Target, the type II toxin-antitoxin system mRNA interferase toxin, RelE/StbE family, from Candidatus Uhrbacteria, numbered from 1: MMSVLQFTQHALNDLEVIPKNIAQRIVLKLEFYLSTNNPMRFAKALSGPLQGFSRFRIGDYRVIFEQNASGKIVIYTILRIKHRREIYE

Starting binder, a nanobody, numbered sequentially from 1 rather than by an antibody scheme: QVQLVESGGGLVQAGGSLRLSCAASGYTSRIAYVGWFRQAPGKEREGVAAMSLLAGRTLYADSVKGRFTISRDKGKNTVYLQMDSLKPEDTATYYCAAALLGGGNNAFNQWGQGTQVTVSS

Structure prediction before any mutation:
């Protein structure tokens, strides 16, 4: 099973306002999770209005994503990348 | 847009080797993954190997692990598939594909025209 990382345009915009070195670390950490046998071990499922989405926590950032399968490919689509303080605003 | 051109296909005896190349052009800075897919007549297209250009992570189908190796050159515009210990079951049209950033749930959204690999017994 191949696990690939994708981003929505909204998530790409989120990355653009994050300092470059931090954004690179976030992307590398996401790829590391996908390299493991169970990336969902690092995630928490969200509930209520966000049911069906999950999040990773990477440093001070929360990465909201969904997981979909297309044939033998599992796609981890990043929806939002927010600093923990921005989420509470 | 990105254009992908495959080369290196051909006819080879079982147990032999081929090296496929995928040359990318256009707006290549937006490529997150390059992958190789194959389709034999009457079968669904299947993923063979892929490489993250974000982190260098490589992925392989179980059927090719240990026999195929994906790599790229230093210029980052060409991705290779080294195919060793080829079997008749590897006979297919091989496609290079790219996953562009911003594709959402459409993982691989750019495709080459394909190159034929035929492995005779």
């Amino acid at each position: 099973m191949m696990s690939v990382l994708q981003f929505t345009q909204h998530a790409l915009n989120d990355l653009e306002v994050i300092p470059k070195n931090i954004a690179q670390r976030i992307v590398l950490k996401l790829e590391f999770y996908l390299s493991t046998n169970n990336p969902m071990r690092f995630a928490k499922a969200l509930s209520g209005p966000l049911q069906g989405f999950s999040r990773f926590r990477i440093g001070d950032y929360r990465v909201i994503f969904e997981q979909n399968a297309s044939g033998k490919i599992v796609i981890y689509t990043i929806l939002r990348i927010k600093h923990r303080r921005e989420i509470y605003e | 847009q990105v254009q992908l051109v495959e080369s290196g296909g051909g006819l080879v005896q079982a147990g032999g080797s081929l090296r496929l190349s995928c040359a990318a052009s256009g707006y290549t800075s937006r490529i997150a993954y390059v992958g190789w897919f194959r389709q034999a007549p009457g079968k669904e297209r299947e993923g063979v190997a892929a490489m993250s250009l974000l982190a260098g992570r490589t992925l392989y189908a179980d059927s090719v692990k240990g026999r195929f190796t994906i790599s790229r050159d230093k210029g980052k515009n060409t991705v290779y598939l080294q195919m060793d210990s080829l079997k008749p079951e590897d006979t297919a049209t091989y496609y290079c594909a790219a996953a562009l950033l911003g594709g959402g749930n459409n993982a691989f959204n750019q495709w080459g025209q394909g190159t034929q690999v035929t492995v005779s017994s």

The structures described here, and every effect on binding, were computed from models; no experiment has tested them.

### Mutant 1: G102I

The first mutation was G102I, in CDR3 of the binder. The mutant was thought to leave this binder better able to bind the target, and it became the working design.

Gly102 had shared a backbone-to-backbone hydrogen bond with the target's Phe7. Ile102 instead packed against the target's Gln9 and Leu12, while the neighboring binder residue Leu101 took up a backbone hydrogen bond with Phe7. The likely benefit was a greasy side chain where glycine had none, set against Leu12. Not everything improved: binder residue Asn105 lost its hydrogen bond to the target's Glu66.

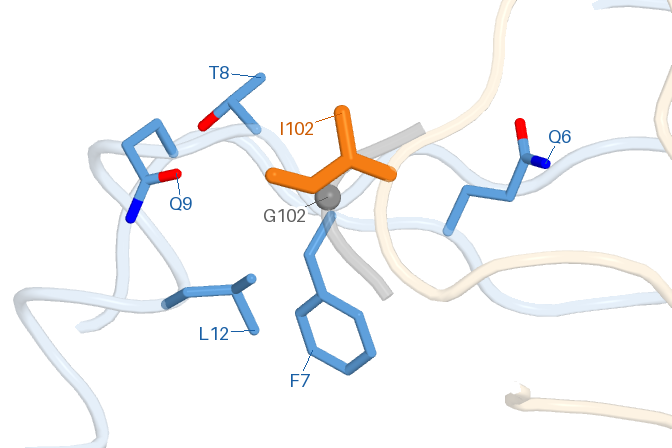
G102I, with the old side chain in gray, the new one in orange and the target's Gln6, Phe7, Thr8, Gln9 and Leu12 in blue. Here and below, any dashes link polar atoms that lie close in one sampled model; the description keeps to bonds found in a majority of the models.

### Mutant 2: S52G and L54A

Two CDR2 mutations came together, S52G and L54A. The pair vs. the working design, in predicted binding: a large advantage to the working design, which was kept.

Before the change, Ser52 hydrogen-bonded to the target's Glu31, and Leu54 lay against the target's Phe7 and Val27. The model of the mutant was too uncertain to show what replaced those contacts. Both new side chains were smaller, so lost polar and hydrophobic contact is a reasonable inference, but this mutant could not divide the blame between the two positions.

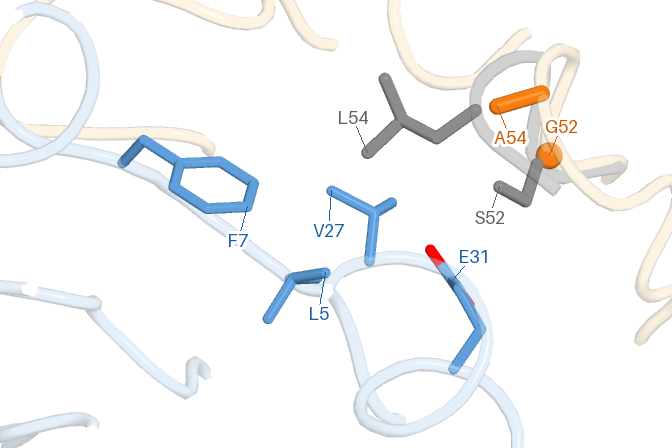
S52G and L54A, drawn with the target's Leu5, Phe7, Val27 and Glu31.

### Mutant 3: L54F

L54F changed the same CDR2 position on its own, this time to a larger side chain. Its consequence was weakened binding, by prediction, and the working design stood.

Leu54 had rested on the target's Phe7 and Val27. Phe54 kept both and added Leu5 and Glu31, so the contacts alone do not explain the decline. One possibility is that the bulky aromatic ring was accommodated at some cost that a contact list does not reveal. The result is a useful caution: touching more target residues did not make this a better design.

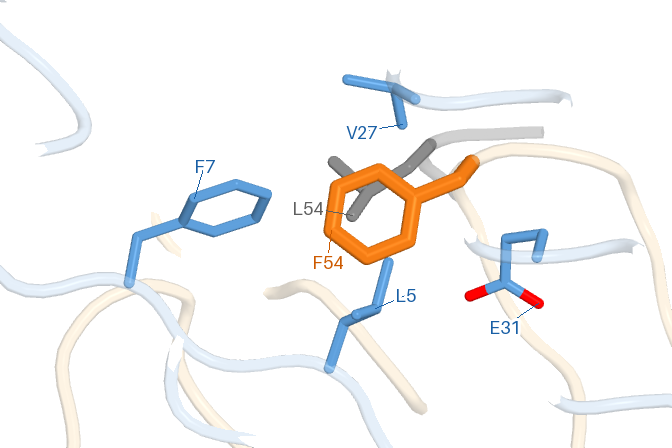
L54F, drawn with the target's Leu5, Phe7, Val27 and Glu31.

### Mutant 4: N105W and N106D

Two neighboring CDR3 residues changed at once, N105W and N106D. The mutant was expected to leave this binder less able to bind the target, and it was not carried forward.

Asn105 had made a hydrogen bond from its backbone to the target's Ser70. Trp105 lost that bond and had only light contact with Ser70 and Ile75. At position 106, the asparagine and the aspartate alike had only slight contact with Gln6 and Ser70. The lost hydrogen bond may have contributed, but the two mutations were not separated, so neither can be singled out.

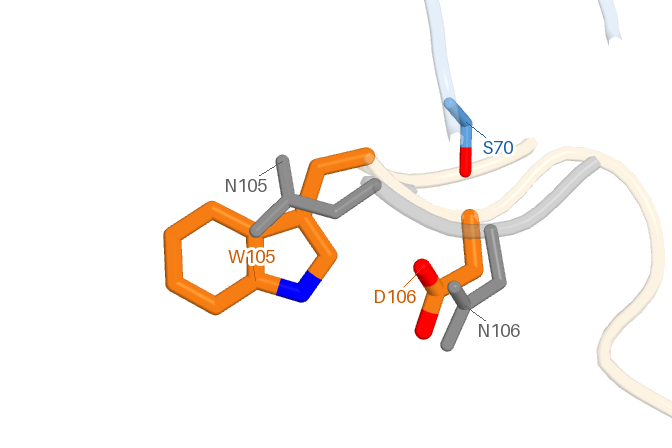
N105W and N106D, drawn with the target's Ser70.

### Mutant 5: I102Y

I102Y returned to the CDR3 position that had already changed from glycine to isoleucine. I102Y vs. the working design, in predicted binding: a large advantage to the working design, which still carried Ile102.

The isoleucine packed against the target's Gln9 and Leu12. Tyr102 lost Leu12 altogether and kept only a loose contact with Phe7 and Gln9. The larger, more polar side chain probably could not replace the compact hydrophobic contact that isoleucine made there.

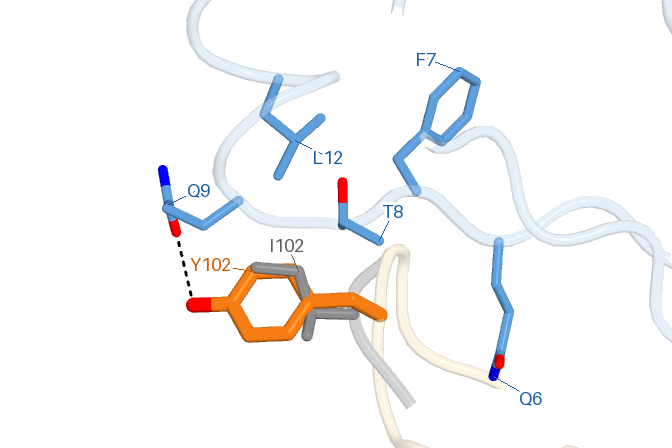
I102Y, drawn with the target's Gln6, Phe7, Thr8, Gln9 and Leu12.

### Mutant 6: L100V

L100V shortened a hydrophobic side chain in CDR3. Its modeled consequence was much weaker binding, and the working design was unchanged.

Leu100 had only marginal contact with the target's Gln6, and the mutant's predicted placement was too unsure to read. The contacts therefore do not explain so large an effect from so modest a substitution. What can be said is that a residue with little visible contact was still predicted to be sensitive to change.

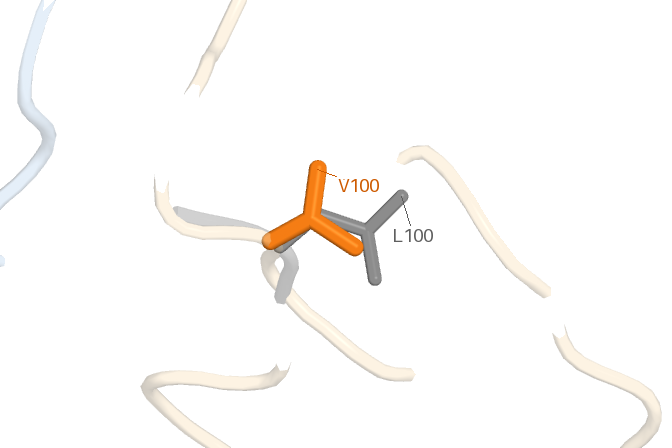
L100V, with no target residue close enough to be drawn.

### Mutant 7: F108K

F108K replaced an aromatic residue near the end of CDR3 with a positively charged one. The mutant was thought to leave this binder far less able to bind the target, so Phe108 stayed.

Phe108 packed against two hydrophobic strand residues of the target, Val4 and Ile73. No trustworthy arrangement emerged for Lys108. A charged side chain is a poor substitute for an aromatic ring against such neighbors, which probably accounts for the predicted loss.

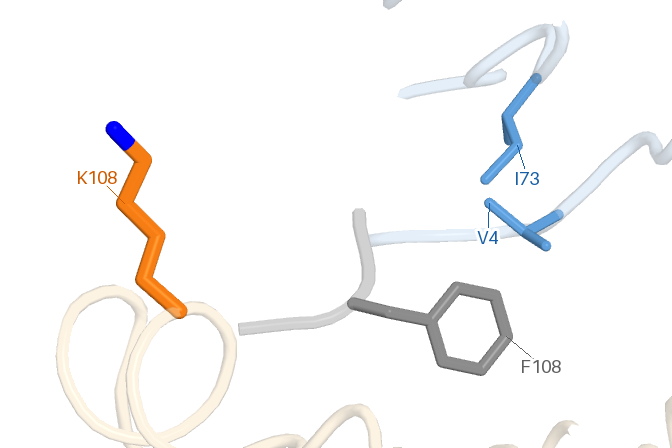
F108K, with the mutant laid onto the earlier design's pose and the target's Val4 and Ile73 drawn.

### Mutant 8: A55S

A55S added a small polar group in CDR2. A55S vs. the working design, in predicted binding: advantage to the mutant, which became the new working design.

Ala55 had packed on the target's Leu28 and Glu31. Ser55 gave up the contact with Leu28, stayed against Glu31 and gained a hydrogen bond to it. That bond is the likely source of the improvement: serine is barely larger than alanine, but it can pair with an acidic side chain.

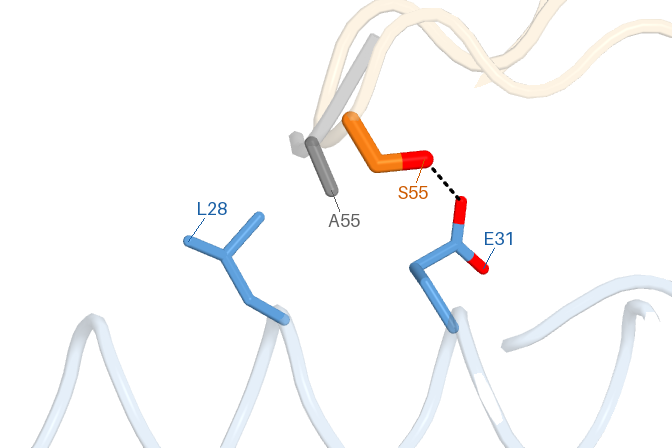
A55S, drawn with the target's Leu28 and Glu31.

### Mutant 9: N105R

N105R placed a long, positively charged side chain in CDR3. Its consequence was strengthened binding, by prediction, and Arg105 was carried forward in the working design.

The contacts give no clear reason. Asn105 had by then only a faint contact with the target's Ser70 and Ile75, and Arg105 had the same. Arginine's charge may matter over a longer range, but no modeled contact demonstrated it.

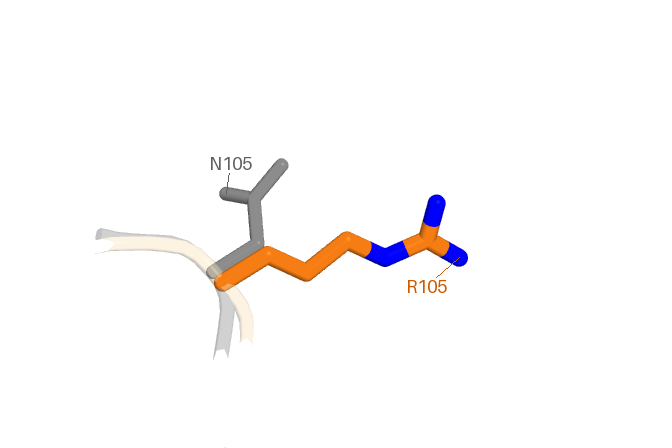
N105R, with no target residue close enough to be drawn.

### Mutant 10: Y33E

Y33E exchanged the tyrosine in CDR1 for a negatively charged residue. The mutant was expected to leave this binder far less able to bind the target, and Tyr33 was retained.

Tyr33 packed on the target's Val4, Leu5 and Glu31, and its side chain hydrogen-bonded both to Glu31 and to the backbone of Leu5. The mutant gave no dependable pose for comparison. Glutamate has no aromatic ring to cover Val4 and Leu5, and its negative charge would be unwelcome beside Glu31.

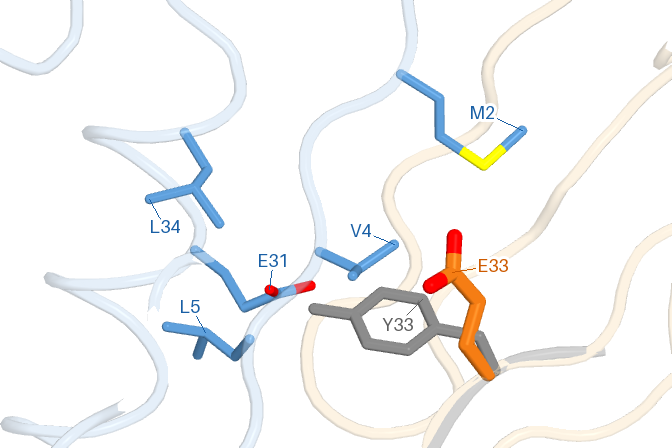
Y33E, with the mutant laid onto the earlier design's pose and the target's Met2, Val4, Leu5, Glu31 and Leu34 drawn.

### Mutant 11: R57P

R57P removed a positive charge from CDR2. R57P vs. the working design, in predicted binding: a large advantage to the working design, which was kept.

Arg57 formed a salt bridge with the target's Glu31, hydrogen-bonded to the backbone of Ser3 and packed on Leu34 and Ser35. Where Pro57 would sit could not be predicted reliably. Proline's short, uncharged side chain cannot form a salt bridge, and that loss probably explains much of the result.

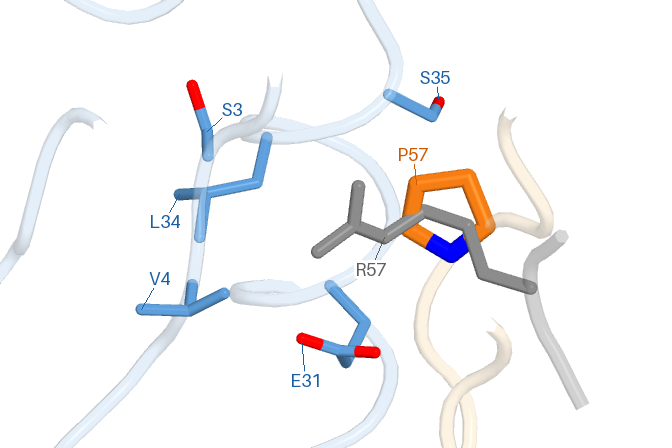
R57P, with the mutant laid onto the earlier design's pose and the target's Ser3, Val4, Glu31, Leu34 and Ser35 drawn.

### Mutant 12: L101P

L101P introduced a proline into CDR3. Its modeled consequence was much weaker binding, and the working design kept Leu101.

Leu101 had combined a backbone-to-backbone hydrogen bond to the target's Phe7 with side-chain packing on the same residue. Pro101 kept the bond but lost the packing. Elsewhere, Tyr33 no longer packed on Glu31, Ala107 lost Ile73 and Phe108 lost Met2, while Arg57 gained packing on Glu31. The smaller hydrophobic surface of proline is a plausible part of the cause.

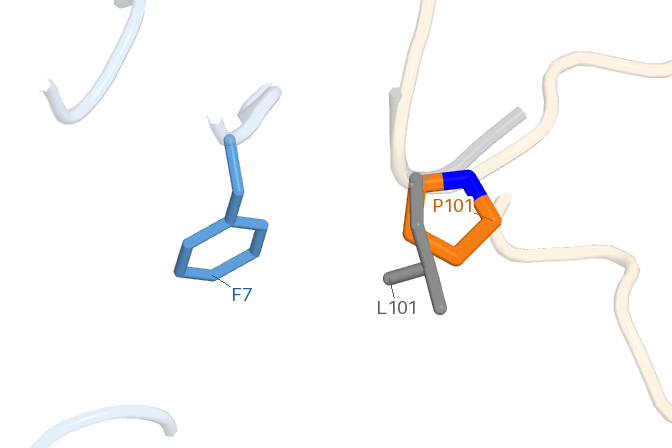
L101P, drawn with the target's Phe7.

### Mutant 13: V34M and G103S

This mutant joined V34M in CDR1 with G103S in CDR3. It was thought to leave this binder about as able to bind the target, and the working design was not replaced.

Position 34 had no steady contact with the target before or after. Gly103 had only grazed Gln6 and Phe7, whereas Ser103 packed on Gln6 and formed a backbone-to-backbone hydrogen bond with Phe7. Leu100 also gained a backbone hydrogen bond to Gln6. Against this, Ala50 and Phe108 lost packing on Met2, and Ala107 lost Ile73. These gains and losses may have offset one another.

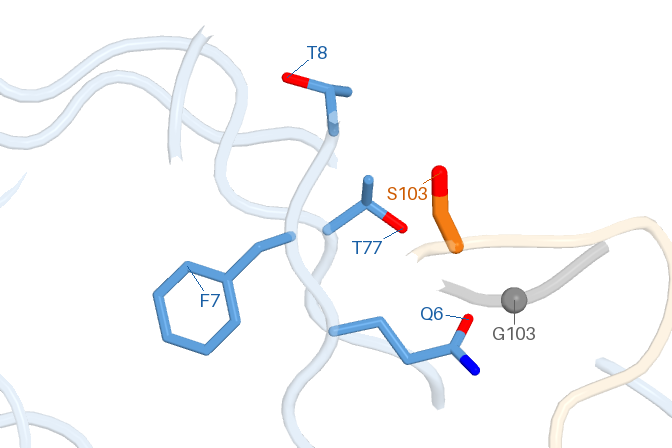
G103S, drawn with the target's Gln6, Phe7, Thr8 and Thr77.

### Mutant 14: F108D

F108D put a negative charge at the CDR3 position earlier changed to lysine. F108D vs. the working design, in predicted binding: a large advantage to the working design, which kept Phe108.

The phenylalanine now packed on the target's Met2 and Ile73. Asp108 yielded no pose firm enough to interpret. With both charges predicted to do badly here, the shared problem was probably the loss of a hydrophobic aromatic side chain rather than the sign of the charge.

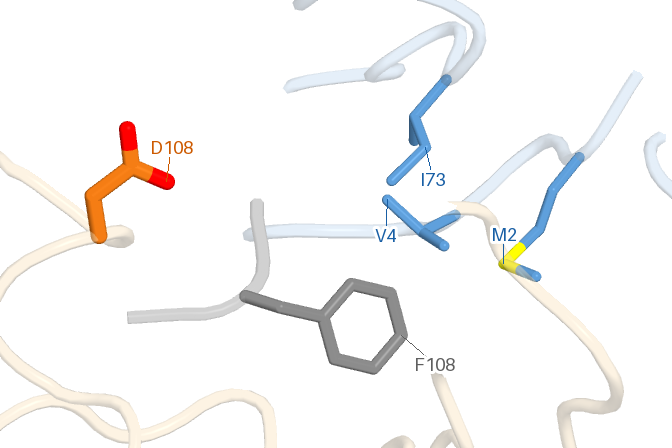
F108D, with the mutant laid onto the earlier design's pose and the target's Met2, Val4 and Ile73 drawn.

### Mutant 15: L53M

L53M swapped one hydrophobic CDR2 residue for another. Its consequence was preserved binding, by prediction, and the working design remained in place.

Neither Leu53 nor Met53 had steady contact with the target. Arg57 gained packing on Glu31 and Leu100 gained a backbone hydrogen bond to Gln6, yet no overall gain was predicted. The near-neutral result fits a conservative change at a position away from direct contact.

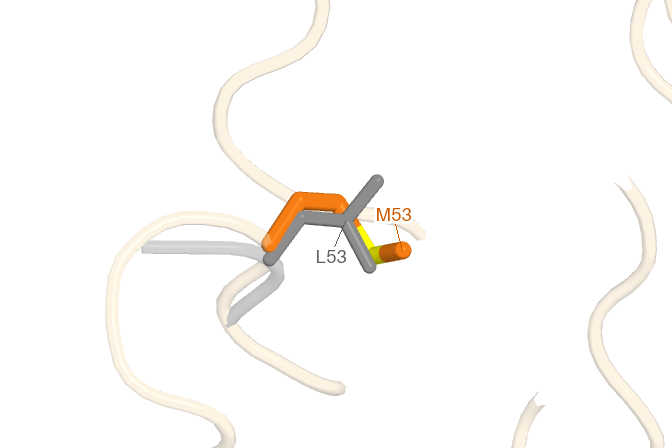
L53M, with no target residue close enough to be drawn.

### Mutant 16: Y33H

Y33H revisited CDR1 with a smaller aromatic residue. The mutant was expected to leave this binder far less able to bind the target, and Tyr33 again stayed.

The tyrosine still packed on Val4, Leu5 and Glu31 and hydrogen-bonded to Glu31 and the backbone of Leu5. No settled pose was available for His33. Histidine keeps an aromatic ring but is smaller and lacks tyrosine's hydroxyl, so it probably could not supply the same mix of hydrophobic and polar contact.

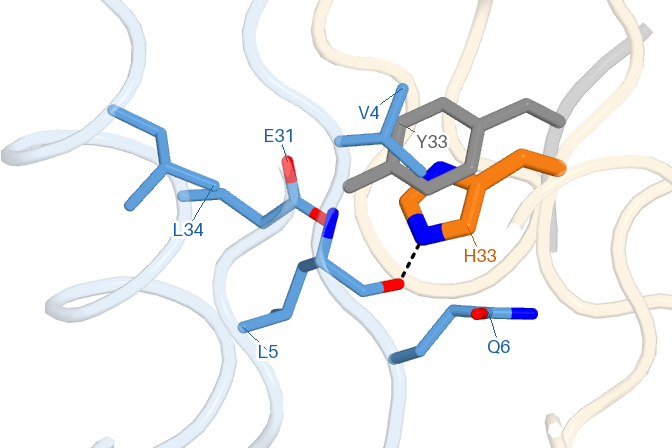
Y33H, drawn with the target's Val4, Leu5, Gln6, Glu31 and Leu34.

### Mutant 17: L54G

L54G removed the whole side chain at CDR2 position 54. L54G vs. the working design, in predicted binding: a large advantage to the working design, so Leu54 remained.

Leu54 packed on the target's Val27, and the model could not place the glycine mutant with confidence. Losing the hydrophobic side chain is the likely explanation. Here the mutation stood alone, so position 54 was shown, in prediction, to matter without any change at Ser52.

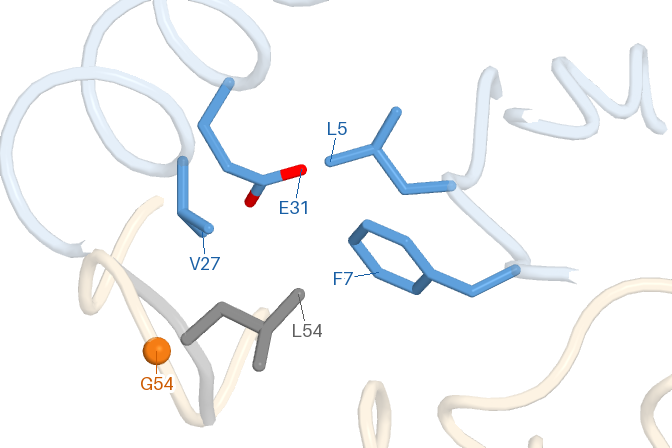
L54G, with the mutant laid onto the earlier design's pose and the target's Leu5, Phe7, Val27 and Glu31 drawn.

### Mutant 18: A107G

A107G trimmed a small side chain in CDR3. Its modeled consequence was weakened binding, and the working design kept Ala107.

Ala107 had packed on the target's Ile73 and Ile75. Gly107 lost both contacts, though its backbone hydrogen-bonded to Gln6. Leu100 also gained a backbone hydrogen bond to Gln6, and Arg57 gained packing on Glu31. These additions evidently did not compensate, perhaps because glycine offered no methyl group to the two isoleucines.

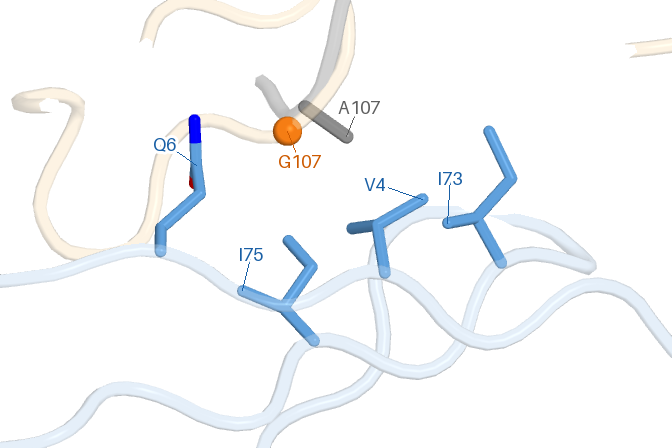
A107G, drawn with the target's Val4, Gln6, Ile73 and Ile75.

### Mutant 19: V34M and L54M

V34M in CDR1 came together with L54M in CDR2. The mutant was thought to leave this binder better able to bind the target, and both mutations entered the working design.

Position 34 again had no steady target contact. Leu54 had packed on Val27; Met54 kept that contact and added Leu5. Arg57 gained packing on Glu31 and Leu100 a backbone hydrogen bond to Gln6, while Ala50 and Phe108 lost Met2 and Ala107 lost Ile73. Methionine's long, flexible hydrophobic side chain may suit position 54, but L54M was never tested without V34M.

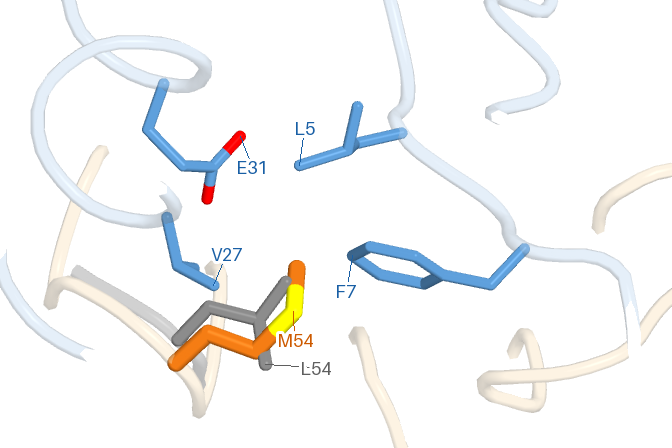
L54M, drawn with the target's Leu5, Phe7, Val27 and Glu31.

### The final design and what this target wants

That last mutant was the best design overall, predicted to bind far better than the start. It carries V34M, L54M, A55S, G102I and N105R.

Final binder: QVQLVESGGGLVQAGGSLRLSCAASGYTSRIAYMGWFRQAPGKEREGVAAMSLMSGRTLYADSVKGRFTISRDKGKNTVYLQMDSLKPEDTATYYCAAALLIGGRNAFNQWGQGTQVTVSS

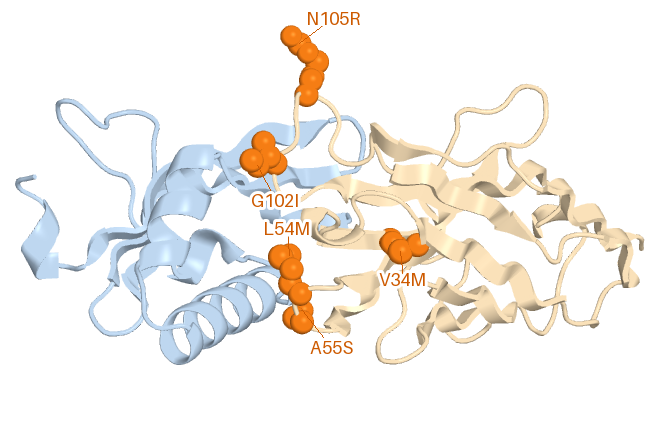
The whole final complex, with the target in pale blue, the binder in pale orange and the side chains that differ from the start as orange spheres.

The predictions favor a binder that meets the target's Glu31 with polar and positively charged groups while covering the hydrophobic residues around it. Arg57 supplies the salt bridge, and Tyr33, Ser52 and Ser55 add hydrogen bonds. Tyr33 and Arg57 are best kept: glutamate and histidine fared badly at 33, as did proline at 57. Serine is favored over alanine at 55. The role of Ser52 is less certain, because it changed only alongside Leu54.

Position 54 calls for a hydrophobic side chain of moderate size against Val27. Glycine was predicted to be much worse and phenylalanine worse, while methionine looked favorable only in company with V34M.

In CDR3, isoleucine at 102 suits Gln9 and Leu12 better than glycine or tyrosine did. Leu101 should keep its packing on Phe7, Ala107 its small methyl group near Ile75, and Phe108 its aromatic ring against Val4 and Ile73. Charge at 108 is best avoided, whatever its sign. Leu100 also merits caution, although its contacts do not explain why valine did so poorly. Arginine is favored at 105, for reasons still unclear; tryptophan there was tried only together with N106D.

Positions 34 and 53 lie away from steady contact. L53M was predicted to be neutral, and V34M was never isolated. Further changes are more likely to pay, by these predictions, if they preserve the Glu31 contacts and the hydrophobic packing than if they simply add bulk.